Designing a minibinder against a Solimonas DUF1508 domain-containing protein

This site on the DUF1508 domain-containing protein from Solimonas poses a problem of mixed chemistry. Aromatic rings lie among acidic and basic side chains, across strands, helices and loops, so a binder has to cover greasy surface without leaving buried charges unpaired.

The target sequence is: MAKANYFIRVIHKGREKDYFDFWRRNSTTNAAGEQLNADLVGFEVTQSGNDADDAIASVRRKHAGLQIDTQSVRVDEAA

The starting design, a helical minibinder of 83 residues, is: SSREDKKARRELSRVLSKANQLMRAAAKAQADGDEKSAKKALDKAIELLEKAKKKYEKFEDPSVKKLLREVDIYLKKVEALRQ

Folding the sequences together gives this model.
């Protein structure tokens, strides 16, 4: 029952392809010629949860309609 | 996982989060026309990532190795943004 903090990245609406290109393909521009950066494509939250799935569910509720990068989720391990 | 592996995962996860914050800060500074602050934020991100990589690069824990691959991705991204 011990909760932990999770670092969860949320993708800006309409930036799903740009997010993938920026973080997974190391792209610095998109097809439209826009410069990509971490602020344009998304943001990271710290979310408490019983496990990663619980934390992800909480973030989904708080940011309805936005996609979450579930593969980047990391736990802030207790000492 | 050993206590050392857990500590490594915690520190690497926090460094990745901080590096993301610094990249976002650099983007905002660049949008404001403050190239000095943007460069400073990116240089700090590289410093944190390289220190963490050097400290933990020999760990064998699969979760530590996954985080180290993310550190390498971040380093490449920060270097691309700095030019």
């Amino acid at each position: 029952m011990a909760k932990a903090n999770y670092f969860i990245r949320v993708i800006h609406k309409g930036r799903e392809k740009d997010y993938f290109d920026f973080w997974r393909r190391n792209s610095t521009t998109n097809a439209a010629g826009e410069q990509l950066n971490a602020d344009l494509v998304g943001f990271e939250v710290t979310q408490s949860g019983n496990d990663a799935d619980d934390a992800i569910a909480s973030v989904r509720r708080k940011h309805a309609g936005l996609q979450i990068d579930t593969q980047s989720v990391r736990v802030d391990e207790a000492a | 996982s050993s206590r050392e592996d857990k500590k490594a995962r915690r520190e690497l996860s926090r460094v990745l989060s901080k590096a993301n914050q610094l990249m976002r800060a650099a983007a905002k500074a660049q949008a404001d026309g403050d190239e000095k602050s943007a460069k400073k934020a990116l240089d700090k991100a590289i410093e944190l990532l390289e220190k963490a990589k050097k400290k933990y690069e020999k760990f064998e824990d699969p979760s530590v190795k996954k985080l180290l691959r993310e550190v390498d991705i971040y380093l490449k991204k920060v270097e691309a943004l700095r030019q």

Every structure and effect on binding described here comes from computation, not experiment.

At the start, the binder's first helix makes most of the contacts, running from target Glu77 past Phe7 to Asp39, while its third helix meets target Phe22 and Trp23. Each mutant is built on, and compared with, the best design so far, which I call the working design.

Predicted binding after Arg24Lys is sharply reduced. Binder Arg24, on the first helix, lies against target Ala38, Asp39 and Phe43, forms a salt bridge with Asp39 and hydrogen-bonds to the Gly42 backbone. The lysine mutant cannot be placed reliably on the target. Since the charge is kept, the branched guanidinium group, able to reach several partners at once, is probably what matters.

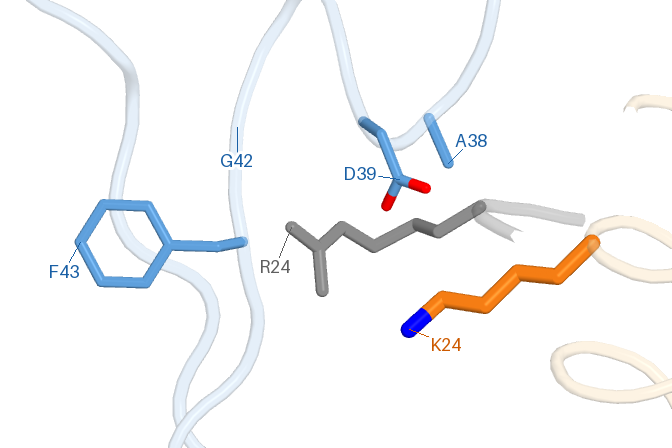
Arg24Lys, with the old side chain gray, the new one orange and target Ala38, Asp39, Gly42 and Phe43 blue. In every panel, a dashed line is a polar contact in that particular model; the text goes by what most predictions agree on, which may be fewer bonds.

For Asn20Arg, the model gives severely impaired binding. Binder Asn20, a turn before Arg24, only grazes target Arg9, Trp23, Ala38 and Glu44, and with arginine no dependable complex emerges. A long cation may be hard to accommodate beside target Arg9.

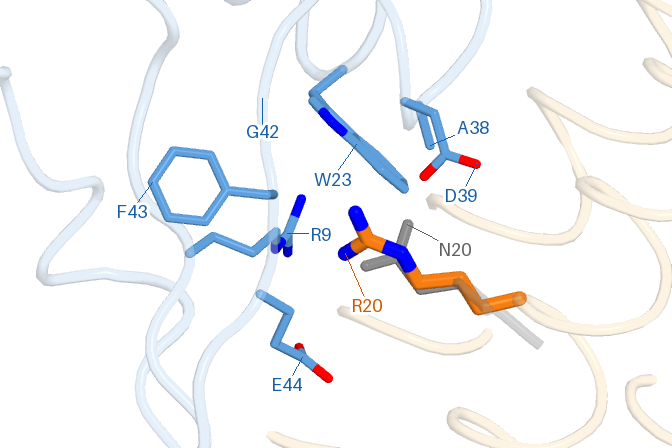
Asn20Arg among target Arg9, Trp23, Ala38, Phe43 and Glu44.

The binder is changed by Lys6Phe + Arg24Lys, and a large predicted impairment follows. Binder Lys6, early in the first helix, rests on target Glu77 and Ala78 and hydrogen-bonds to the Ala78 backbone. The mutant's position is uncertain, but Arg24Lys is already damaging alone, so this says little about phenylalanine.

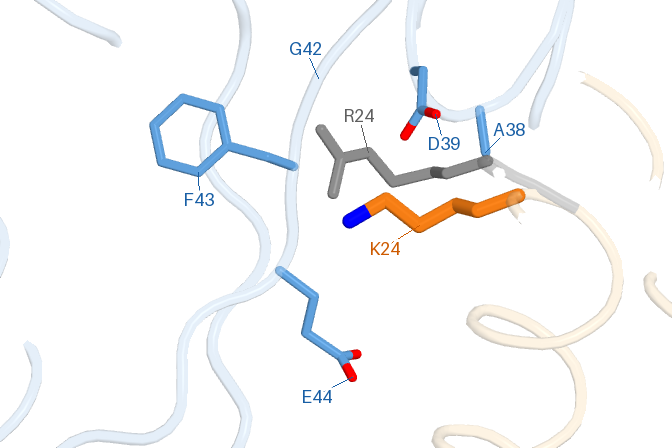
The Arg24Lys swap beside target Ala38, Asp39, Phe43 and Glu44.

Computed binding after Lys6Glu + Tyr74Leu is much weaker. Binder Tyr74, on the third helix, hydrogen-bonds to target Arg9 and leans on Trp23. Leucine cannot make that bond, and glutamate at binder position 6 would bring like charge near target Glu77. Either could be responsible, and there is no trustworthy structure to consult.

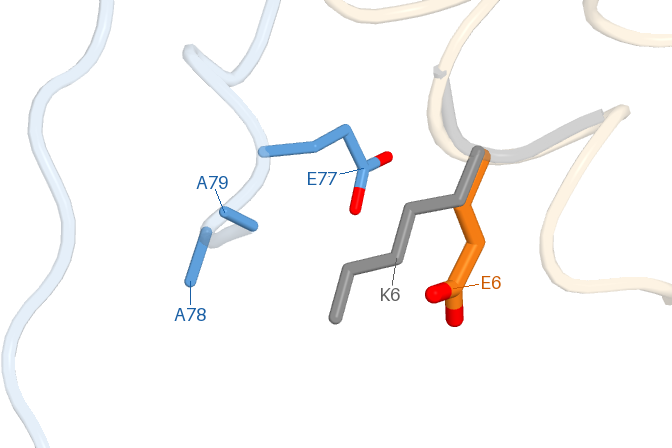
Lys6Glu, overlaid on the earlier design's pose, with target Glu77, Ala78 and Ala79.

The model reports impaired binding for Arg24Ser. Serine hydrogen-bonds to target Asp39 but gives up arginine's salt bridge, packing and backbone bond, and binder Lys28 also leaves Asp39. The loss is milder than with lysine, which again suggests that charge alone does not explain the value of binder Arg24.

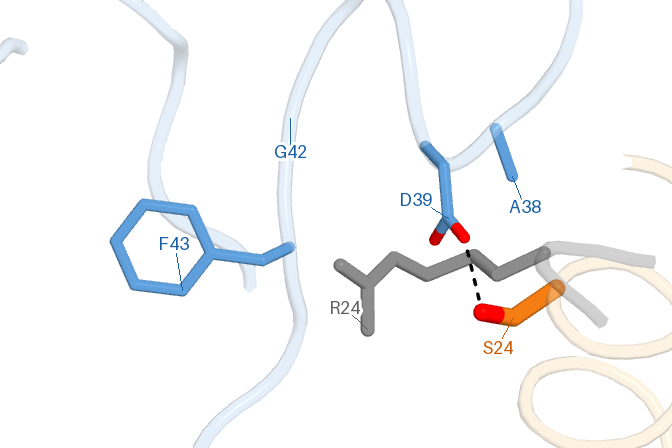
Arg24Ser with target Ala38, Asp39, Gly42 and Phe43.

With Ser13Tyr + Ala80His, what follows is a steep fall in predicted binding. Binder Ser13, midway along the first helix, nestles against target Phe7 and Arg74, and its backbone hydrogen-bonds to Arg74. Binder Ala80, on the third helix, merely brushes target Thr28. The mutant finds no convincing fit. Crowding by tyrosine is plausible, though the swaps are not separated.

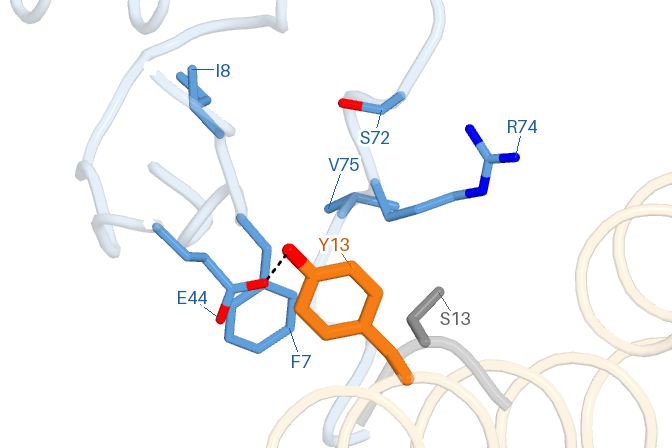
Ser13Tyr near target Phe7, Glu44, Arg74 and Val75.

Expected binding after Ser13Glu is greatly reduced. Serine's contacts with target Phe7 and Arg74 give way to an unresolved arrangement. Glutamate might look like a partner for that arginine, but the spot seems to lack room for a longer, charged group.

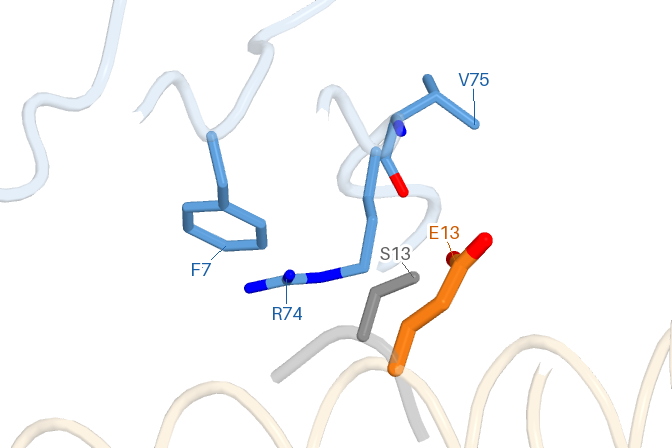
Ser13Glu beside target Phe7, Arg74 and Val75.

For Lys77Ala, the model gives greatly improved binding. Binder Lys77, on the third helix, touches target Phe22 and Asn26 and hydrogen-bonds to the Phe22 backbone. Alanine loses that bond but sits against both Phe22 and Trp23. Binder Ile73 now reaches target Trp23 and binder Tyr74 packs against target Arg9, although binder Lys28 loses target Asp39. A methyl group probably lets the helix settle more snugly on the aromatic pair. This becomes the working design.

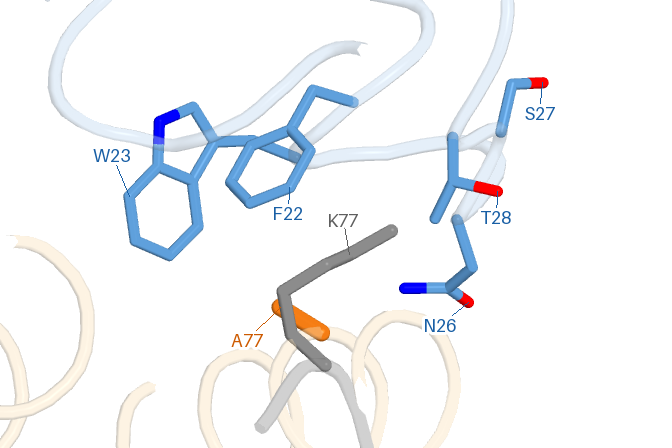
Lys77Ala with target Phe22, Trp23 and Asn26.

The binder next takes Lys76Ile + Ala77Met, and predicted binding suffers badly. Binder Lys76 only skims target Asn26, whereas binder Ala77 sits directly on target Phe22 and Trp23. No credible complex results. Methionine may overfill alanine's space, but isoleucine could share the blame.

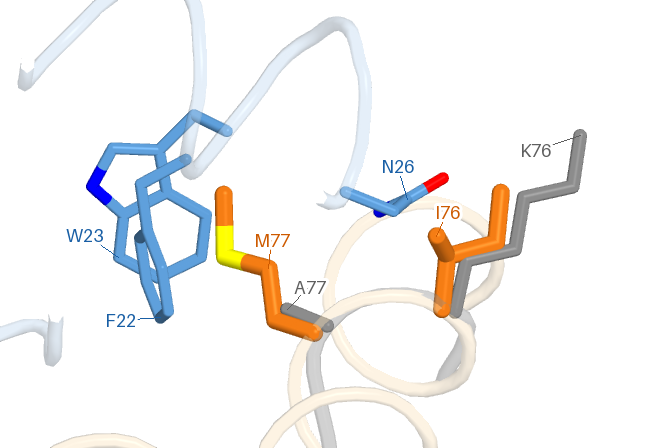
Lys76Ile + Ala77Met, overlaid on the earlier design's pose, with target Phe22, Trp23 and Asn26.

Modelled binding after Ala27Gly + Tyr74Pro is far lower. Binder Ala27, late in the first helix, touches target Asn37, while glycine holds no lasting contact. Proline keeps target Trp23 but loses tyrosine's hydrogen bond and packing with target Arg9. Binder Met23 and Leu81 also come off the aromatic pair. Both new residues tend to destabilize helices, which may explain the wider losses.

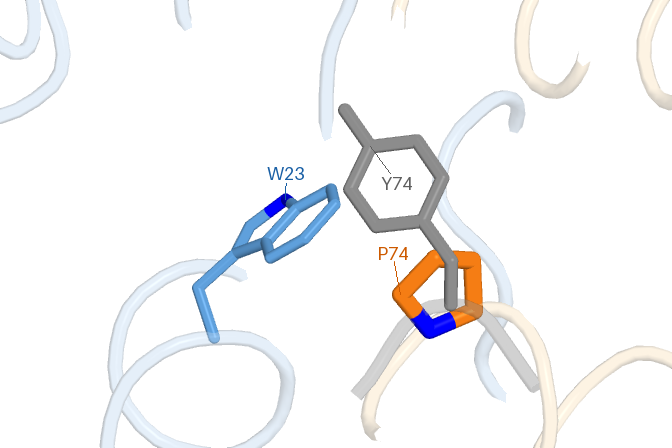
Tyr74Pro beside target Trp23, with the old binder overlaid on the new pose.

The model returns much stronger binding for Asn20Phe + Lys76Tyr. Where binder Asn20 made only glancing contact, phenylalanine packs against target Arg9, Trp23, Ala38, Phe43 and Glu44. Binder Met23 adds target Phe22 and Ala38, and binder Lys28 regains target Asp39. Binder Tyr76, like the lysine, hardly meets target Asn26. The contacts point to phenylalanine filling an underused hollow, though this pair alone cannot prove it. Both swaps enter the working design.

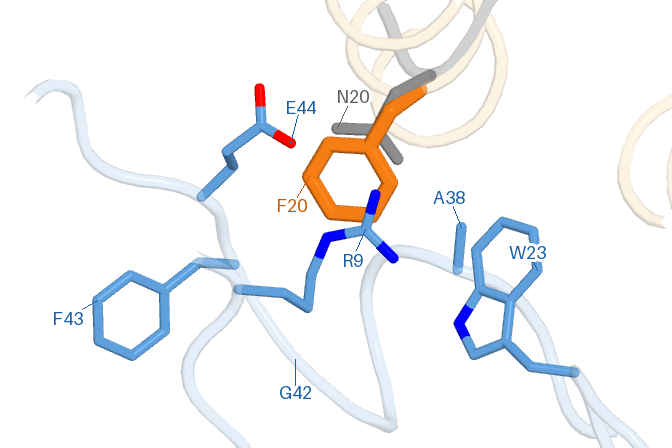
Asn20Phe among target Arg9, Trp23, Ala38, Phe43 and Glu44.

Changing the binder by Glu35Lys + Tyr76Arg has about no net effect on predicted binding. Binder position 35, on the second helix, has no persistent target contact with either charge, and position 76 still only grazes target Asn26. Both appear peripheral, and neither swap is kept.

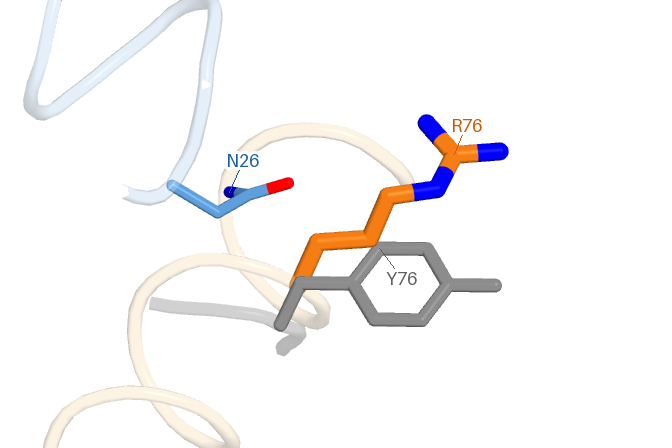
Tyr76Arg next to target Asn26.

Predicted binding after Phe20Met + Ala27Arg drops a long way. Methionine keeps most of the ring's partners but misses target Phe43, while arginine touches target Asn37 as alanine did. Binder Met23 loses target Phe22 and Trp23, and binder Arg24 loses target Ala38. A flexible chain may brace this region less well than a ring, or the bulky arginine may displace it.

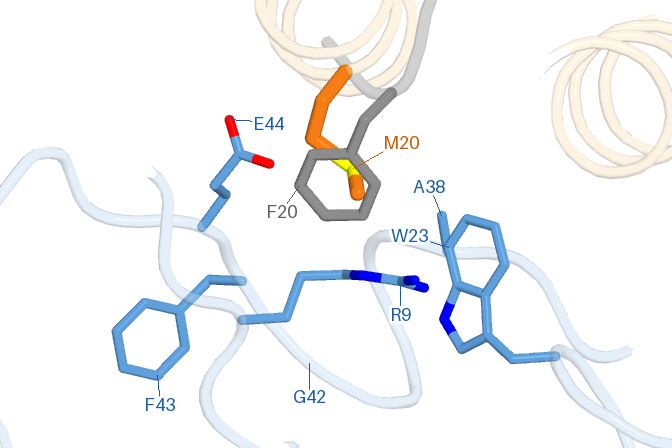
Phe20Met with target Arg9, Trp23, Ala38, Phe43 and Glu44.

For Phe20Asn, the model shows heavily impaired binding. The ring's broad packing shrinks to light touches on target Ala38 and Glu44, and binder Met23 loses target Phe22. Because binder Tyr76 stays in place, this reversal isolates Phe20 and supports it as the main source of the earlier gain.

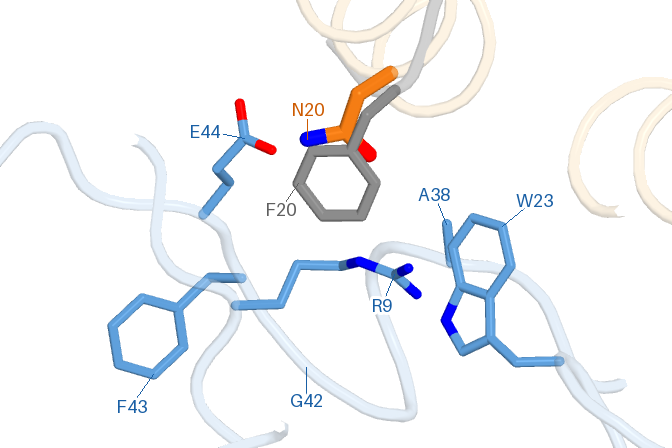
Phe20Asn with target Arg9, Trp23, Ala38, Phe43 and Glu44.

The binder is changed by Tyr76Lys + Leu81Gln, and predicted binding is enhanced. At the end of the third helix, glutamine keeps leucine's contacts with target Phe22 and Asn37 and adds a hydrogen bond to the Ala38 backbone. Binder Ala77, Ala80 and Gln83 pick up target Trp23, Asn26 and Thr28, respectively. The restored binder Lys76 remains marginal, so the new amide is the likelier cause, though it is not tested alone. Both swaps are carried forward.

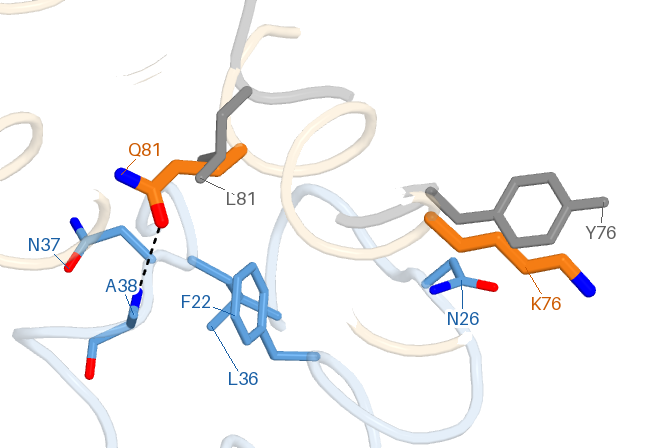
Tyr76Lys + Leu81Gln with target Phe22, Asn26, Asn37 and Ala38.

Computed binding after Ser13Tyr + Ala27Lys is drastically reduced. Two small binder residues, Ser13 against target Phe7 and Arg74 and Ala27 against target Asn37, become large, and the model cannot settle on a placement. Crowding at either spot would fit the earlier mutants.

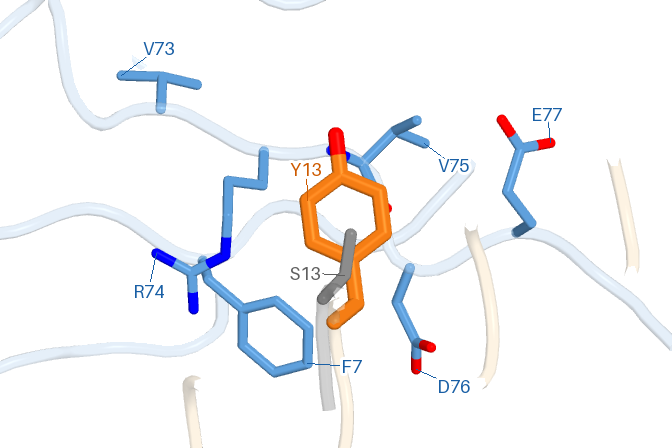
Ser13Tyr, overlaid on the earlier design's pose, with target Phe7, Arg74, Val75 and Glu77.

The model's output for Lys6Met + Ser13Arg is much poorer binding. Methionine loses lysine's hold on target Glu77 and Ala78. Arginine touches target Arg74 and Val75 and forms a salt bridge with Glu77, but gives up Phe7 and the backbone hydrogen bond to Arg74. Binder Lys66 and Leu67 also lose target Gln71 and Arg74, respectively. The new ion pair apparently cannot repay these losses.

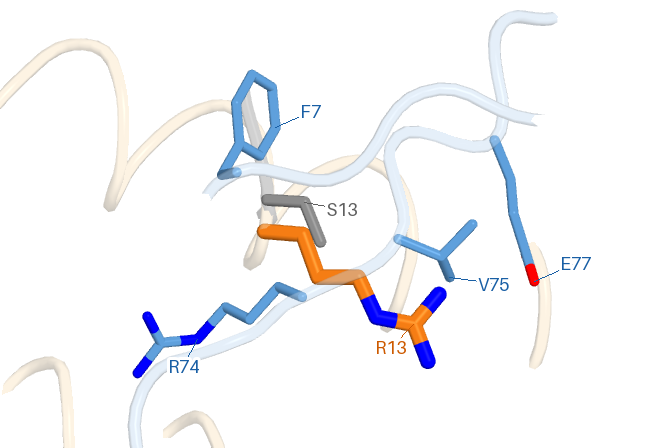
Ser13Arg with target Phe7, Arg74, Val75 and Glu77.

The best design overall carries Asn20Phe + Lys77Ala + Leu81Gln, with position 76 back at lysine. It is predicted to bind far better than the start, with a confidently modelled interface.

Its sequence is: SSREDKKARRELSRVLSKAFQLMRAAAKAQADGDEKSAKKALDKAIELLEKAKKKYEKFEDPSVKKLLREVDIYLKAVEAQRQ

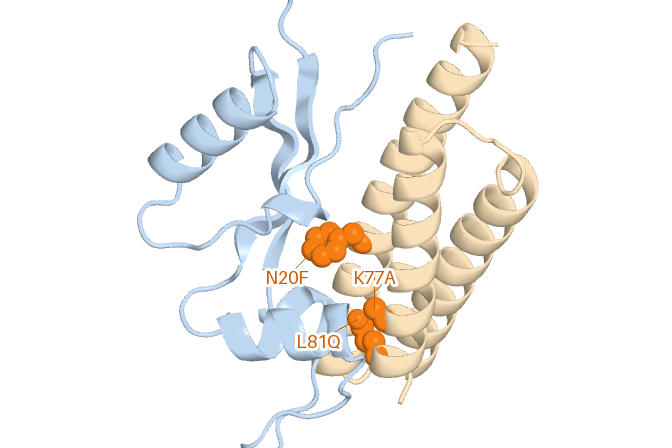
The whole final complex, with the target pale blue, the binder pale orange and the side chains that differ from the start as orange spheres.

The predictions favor a first helix with phenylalanine at binder position 20, filling the space by target Trp23 and Phe43, and arginine at 24, pairing with target Asp39. They favor a small serine at 13, against target Phe7 and Arg74. On the third helix they prefer alanine at 77 against target Phe22 and Trp23 and, less certainly, glutamine at 81 to reach the target backbone. Binder Lys6, Ala27 and Tyr74 look worth keeping, although they are only ever changed alongside other residues, while positions 35 and 76 seem tolerant.

The things to avoid, on these predictions, are larger side chains at binder position 13, long ones at 77, arginine or asparagine at 20, lysine or serine at 24, and probably glycine or proline within the contacting helices.